# Mutating a minibinder against a spore coat U domain protein

The target is a spore coat U domain-containing protein from Gammaproteobacteria.

Target sequence: MKAILRWASGLLLALTGLVMTAAAQAASCQVSASGVNFGSFSPLTLDFVDSTGNITVNCTDVVGYSIALSAGNGSYSLRSMIFGTQTLEYNLYLDAAYQQVWGDDSSGNNNVVTAANPVDGQNYVHTIYGRIPLSSSRGNQVGTYTDTISIIVNY

Starting binder sequence: MDDDQDRDRRRARLVLRNWVRREFGSGAEVESDDNSYRFRYVDDDGREYDFFLIRLTASADAVER

Predicted complex (target, then binder):
């Protein structure tokens, strides 16, 4: 027996030099995303403020995937961006009618995006629809409001 | 700074690990690599699921006339 641990017990390292990199011999995906930038707005404006962002998924040997978003600040029913102690309400949707909240399907009122049988090596772009809703309290301080959302792609 | 980014990545991994275990049970195994927040779960049937985590920023600039 070699002084090194038996390769069979050491995750069969003798088979590939890719074991250390966890190079996928099975399904793999690469994911990138833009932000959702609502731009500049007046706190005195009472209209919706809408924007979009993109999530791009490229997979190999995947039969399907789902995309969940974390709640960020606030909740899936109403997210918030933060500037100091000030908040700015918003939400993220998977549809252009702003009806289906993009979340993690953990409650009955939020959803995930799903895709079946993606073509190996092809980019798939999923649009995030963002909306700052009408608010009777839109007296926000001047400043930059932000929120950080985790994107979880399950494949 | 590199240190801030590394700390942020470590925190994100812990958040994702806790989320995966809450959603898929205590038996979920989570692995990650240096260049992505890739995590893996194997269910009771032996089916492997991979998770890829990245983050996006939602932002808005409130301005006055």
């Amino acid at each position: 027996m070699k002084a090194i641990l038996r390769w069979a017990s050491g995750l069969l390292l003798a088979l590939t030099g890719l074991v250390m990199t966890a190079a996928a011999q099975a399904a793999s995906c690469q994911v990138s995303a833009s932000g959702v930038n609502f731009g500049s707005f007046s706190p005195l404006t009472l209209d919706f403020v809408d924007s979009t962002g993109n999530i791009t998924v490229n997979c190999t040997d995947v039969v399907g995937y789902s995309i969940a978003l974390s709640a960020g600040n606030g909740s899936y029913s109403l997210r918030s961006m933060i500037f100091g102690t000030q908040t700015l309400e918003y939400n993220l949707y998977l549809d252009a009618a702003y009806q289906q909240v993009w979340g993690d399907d953990s409650s009955g009122n939020n959803n995930v995006v799903t895709a079946a049988n993606p073509v190996d090596g092809q980019n798939y772009v999923h649009t995030i629809y963002g909306r700052i809703p009408l608010s009777s309290s839109r007296g926000n301080q001047v400043g930059t409001y932000t929120d950080t959302i985790s994107i979880i792609v399950n494949y | 700074m590199d240190d801030d980014q590394d700390r942020d990545r470590r925190r994100a991994r812990l958040v994702l690990r806790n989320w995966v275990r809450r959603e898929f049970g205590s038996g979920a195994e989570v692995e990650s690599d240096d260049n992505s927040y890739r995590f893996r779960y194997v269910d009771d049937d032996g089916r492997e699921y991979d998770f890829f985590l990245i983050r996006l920023t939602a932002s808005a600039d409130a301005v006055e006339r």

Every structure and binding outcome here is computed, and none has been measured.

## E23R

Should E23R be adopted, the target is predicted to be held more tightly. The starting binder has no reliable docked position, whereas this candidate docks with R23, on its helix, forming a salt bridge to target D105. Replacing a negative charge with a positive one plausibly suits this acidic loop. The candidate becomes the parent, the design on which further mutations are made.

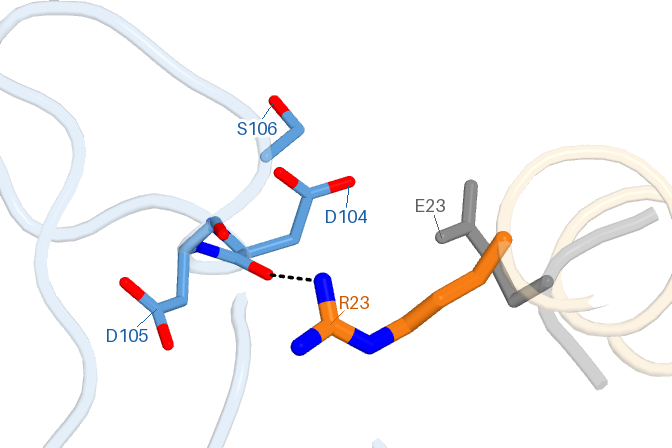
E23R near target D104, D105 and S106, with the old side chain gray, the new one orange and target residues blue. The close-ups each come from a single predicted structure, whose polar contacts are dashed; the text follows the consensus of the predictions, so the two can differ.

## A62L

Once A62L is introduced, the predicted interaction persists essentially unaltered. On the binder's second strand, A62 lies against target F41, P43 and Y145 and makes a backbone hydrogen bond with G143. Leucine keeps these contacts and reaches N140, but binder A60 loses touch with target F38, perhaps offsetting the gain. The parent stays.

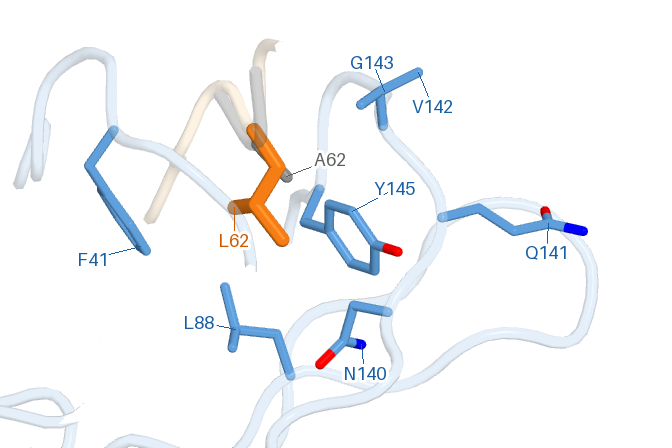
A62L among target F41, N140, G143 and Y145.

## D50Q

D50Q, when placed in the parent, leaves modelled binding about where it was. Binder D50, in the second strand, rests against target Y155 and pairs with its backbone. Glutamine adds hydrogen bonds to Y155 and the backbone of target A27, which may merely replace bonds to water. The mutation is not kept.

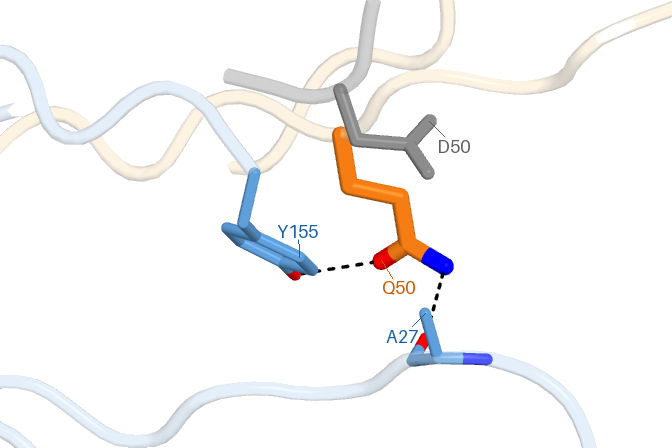
D50Q beside target A27 and Y155.

## A62F

Carrying A62F, the binder is predicted to bind much as the parent does. The ring retains alanine's contacts and adds target S42 and N140, while binder R38 loses its hydrogen bond to target Y155. Position 62 seems to accept bulk without rewarding it, and the parent is unchanged.

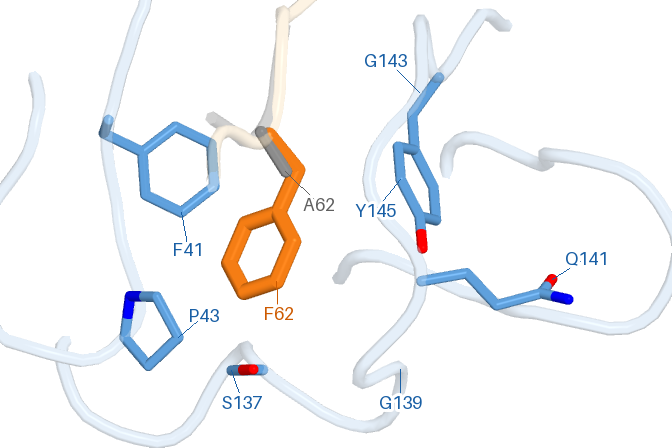
A62F near target F41, P43 and Y145.

## V63D

When V63D is introduced into the parent, predicted binding declines. Binder V63, just past the second strand, touches target S40 and makes a backbone hydrogen bond with F41. With aspartate, no dependable complex emerges, possibly because a charged group is costly to shield from water here. Valine stays.

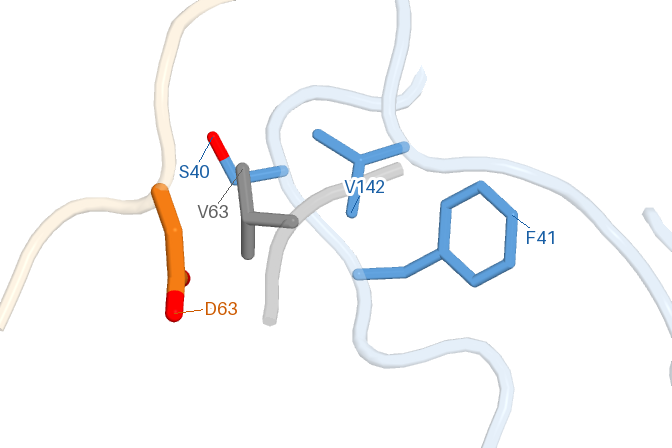
V63D laid onto the parent's pose, near target S40, F41 and V142.

## F52M/S59D/A62G

Should F52M/S59D/A62G be adopted, the target is expected to be held more weakly. All three sit in the binder's second strand. In the parent, F52 contacts target V31 and pairs with V153, S59 pairs with V36 and F38, and A62 lies against F41, P43 and Y145. The candidate's placement is uncertain and it is dropped. Losing a ring, adding a charge or loosening the strand with glycine could each contribute.

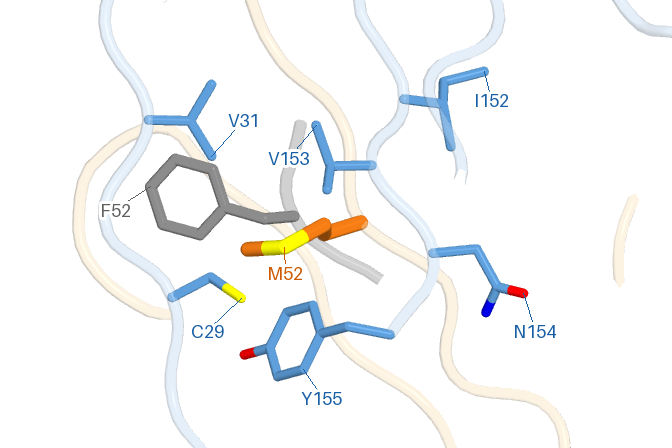
F52M laid onto the parent's pose, near target C29, V31 and V153.

## F51H/R55P/A62I

Once F51H/R55P/A62I is introduced, the modelled interaction weakens. These second-strand mutations alter residues that touch target I152 and N154 (F51), T148 (R55), and F41, P43 and Y145 (A62). No convincing docking remains. Proline is a suspect because it lacks a backbone NH and distorts strands, but its effect is not isolated. The parent is retained.

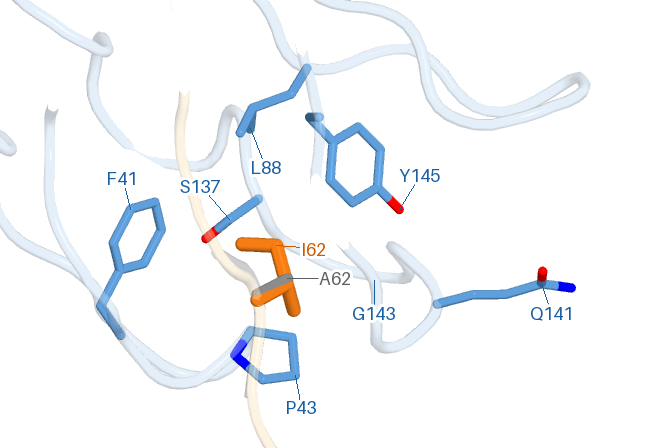
A62I near target F41, P43 and Y145.

## F52G/L53W/L56Q

F52G/L53W/L56Q, when placed in the parent, shifts predicted binding very unfavorably. Along the parent's second strand, F52 meets target V31, L53 meets I152, and L56 meets I149 and I151. The candidate removes one hydrophobic side chain, enlarges another and makes the third polar, so blame cannot be assigned. It has no reliable placement and is discarded.

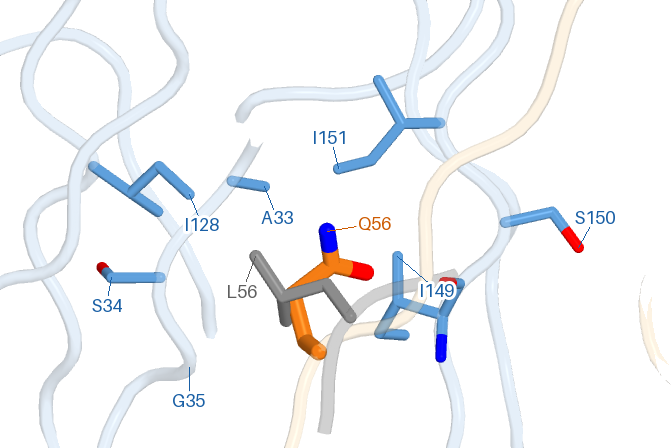
L56Q laid onto the parent's pose, near target I128, I149 and I151.

## F51N/S59V/A60W

Carrying F51N/S59V/A60W, the binder is predicted to be far weaker than the parent. In the second strand, F51 had covered target I152 and N154, S59 had paired with V36 and F38, and A60 had nestled against F38, F41 and M81. The modelled complex is now unreliable. Tryptophan may overfill alanine's space, although losing the F51 ring could matter as much. The mutations are set aside.

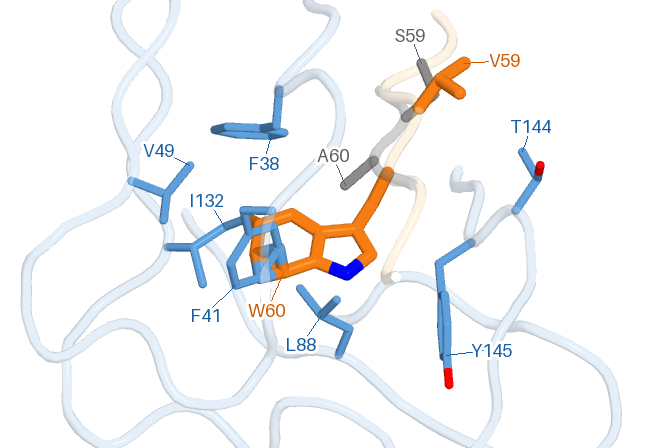
A60W and S59V near target F38, F41 and Y145.

## V15I/I54R/L56S

When V15I/I54R/L56S is introduced into the parent, predicted binding holds steady. On the binder's helix, position 15 exchanges a glancing contact with target S150 for one with I152. In the second strand, R54 gives up packing against target A33 and I151 but hydrogen-bonds to the V31 backbone. S56 gives up packing against I149 but hydrogen-bonds to the G35 backbone. Both keep their strand pairing, and the new bonds may compensate for the lost packing. The parent stands.

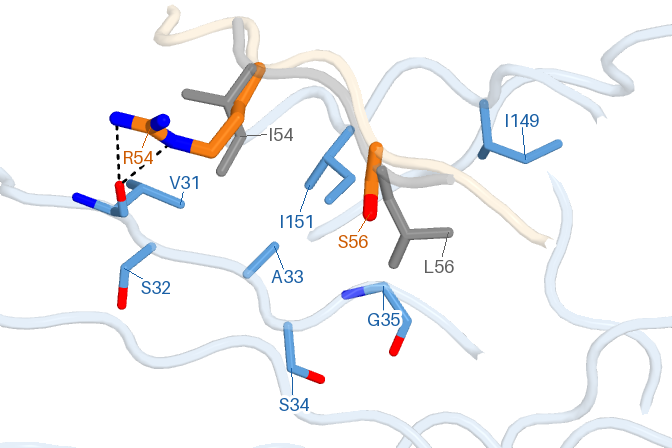
L56S and I54R near target V31, G35, I149 and I151.

## D50R/A58V/A62L

Should D50R/A58V/A62L be adopted, the target is predicted to be held much more tightly. Within the second strand, R50 keeps aspartate's contacts with target Y155, and L62 again reaches N140. V58 preserves alanine's contacts with target M81, Y90 and D147 and extends to V36 and F38. Binder R38 also switches its hydrogen bond from target Y155 to Q30.

Valine favors strands and may fill this hydrophobic pocket better. However, although A62L alone changed little, neither A58V nor D50R is tested separately, so the credit belongs to the combination. All three pass into the new parent.

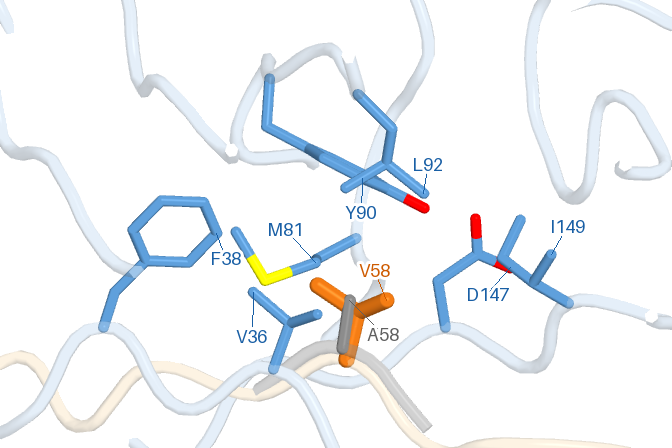
A58V among target V36, F38, M81 and Y90.

## V15D

Once V15D is introduced, the predicted interaction strengthens. Valine on the binder's helix only grazes target S150, whereas aspartate sits against S70 and S150 and hydrogen-bonds to both. A carboxylate plausibly suits these hydroxyl groups better than valine or isoleucine does. Binder L56 also gains contact with target V36 and I128. This candidate becomes the parent.

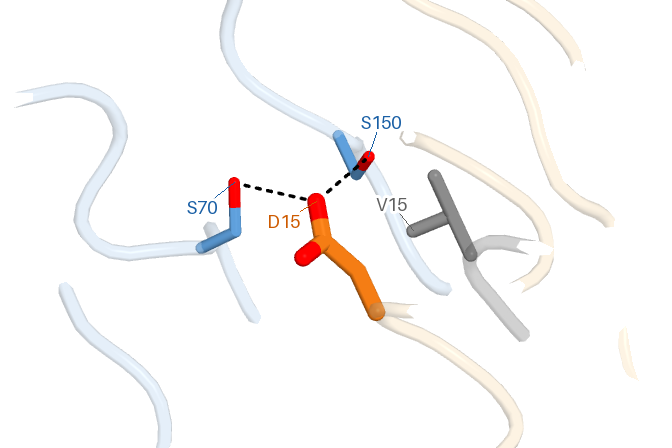
V15D beside target S70 and S150.

## F52K

F52K, when placed in the parent, shifts computed binding sharply for the worse. Lysine keeps the second strand's backbone bond with target V153 and still touches V31, but loses Q30. Binder R23 and R38 also lose hydrogen bonds to the backbones of target D104 and C29, respectively. A flexible, charged chain probably covers this site less well than a flat ring. F52 is retained.

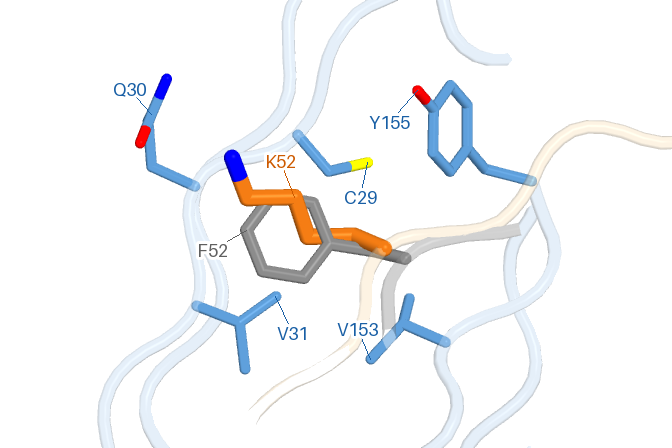
F52K near target C29, Q30 and V31.

## F51A

Carrying F51A, the binder is expected to be much weaker than the parent. The second-strand ring rests on target N154, while alanine merely skims I152 through Y155, and binder R50 loses a backbone hydrogen bond to N154. Binder R23 regains its salt bridge with target D105, but this does not rescue the candidate. The ring may brace this end of the strand, and it stays.

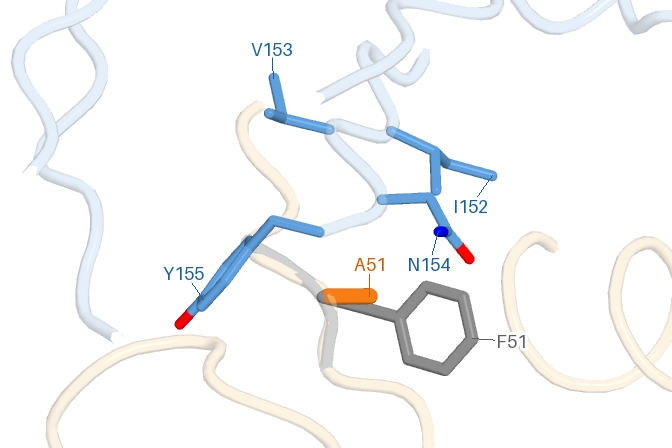
F51A near target I152, V153, N154 and Y155.

## R11K

When R11K is introduced into the parent, modelled binding is about the same. Arginine on the binder's helix brushes target G72 and N73, and lysine brushes S150 instead. Keeping the charge at such a peripheral position seems to make little difference. The parent keeps R11.

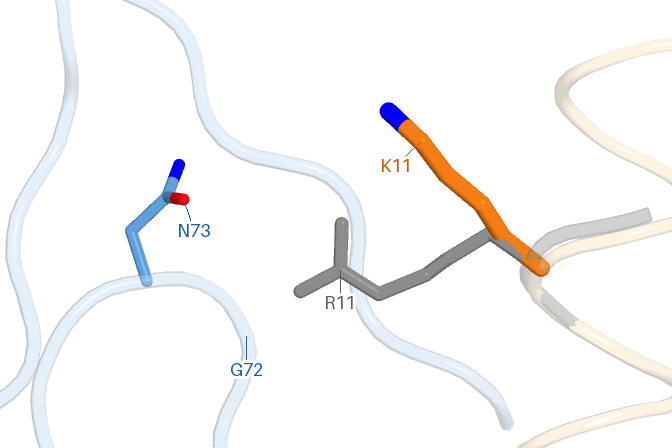
R11K near target G72 and N73.

## W19Y

Should W19Y be adopted, the target is predicted to be held more tightly. Tryptophan on the binder's helix lies against target I152 and N154. Tyrosine keeps I152 and trades N154 for A68 and D104. The smaller ring may fit this partly polar surface better, although contacts lost elsewhere, including binder R23's hydrogen bond to target D104, leave the explanation incomplete. The mutation is kept.

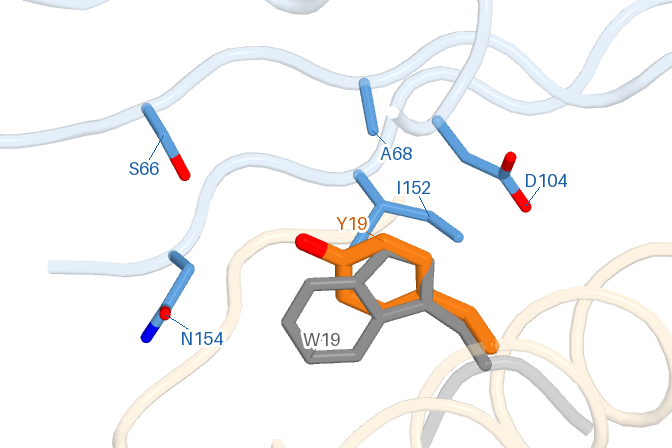
W19Y among target A68, D104, I152 and N154.

## The resulting design

The best design carries V15D/W19Y/E23R/D50R/A58V/A62L. It has a confidently modelled interface and is predicted to bind far better than the starting binder.

Final binder sequence: MDDDQDRDRRRARLDLRNYVRRRFGSGAEVESDDNSYRFRYVDDDGREYRFFLIRLTVSADLVER

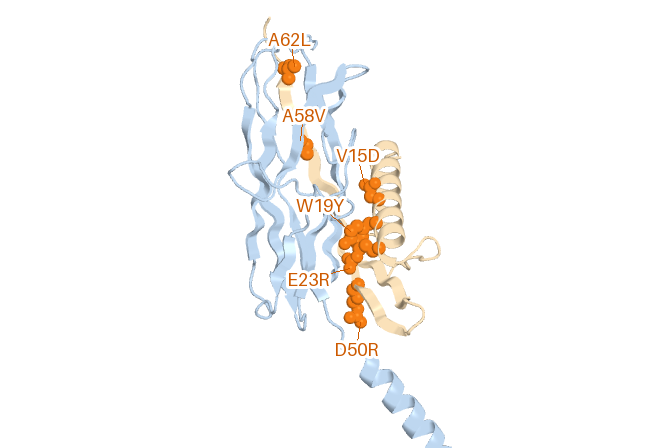
The final complex, with the target pale blue, the binder pale orange and side chains that differ from the start as orange spheres.

## What this target wants from a binder

The predictions favor an extended binder strand, residues 50 to 63, whose backbone pairs with target G143 to Y155 along one edge and V36 to F41 along the other. Phenylalanine is favored at binder 51, against target N154, and at 52, against C29 to V31. The best design places modest hydrophobic residues, V58 and A60, against the pocket around target F38 and M81, though neither is tested alone. Binder I54 and L56 cover target V31, I149 and I151, but tolerate some polar replacements that hydrogen-bond to the target backbone. Position 62 accepts alanine, leucine or phenylalanine.

On the binder's helix, the predictions favor aspartate at 15 for target S70 and S150, tyrosine at 19 for A68 and I152, and positive charge near the acidic D104 and D105. Arginine is preferred to glutamate at 23, although in the final model it is binder R22 that forms a salt bridge, with target D104.

The predictions disfavor removing the ring at binder 51 or 52 and placing aspartate at 63. Proline or glycine in the pairing strand and tryptophan at 60 also warrant caution, though they appear only alongside other mutations.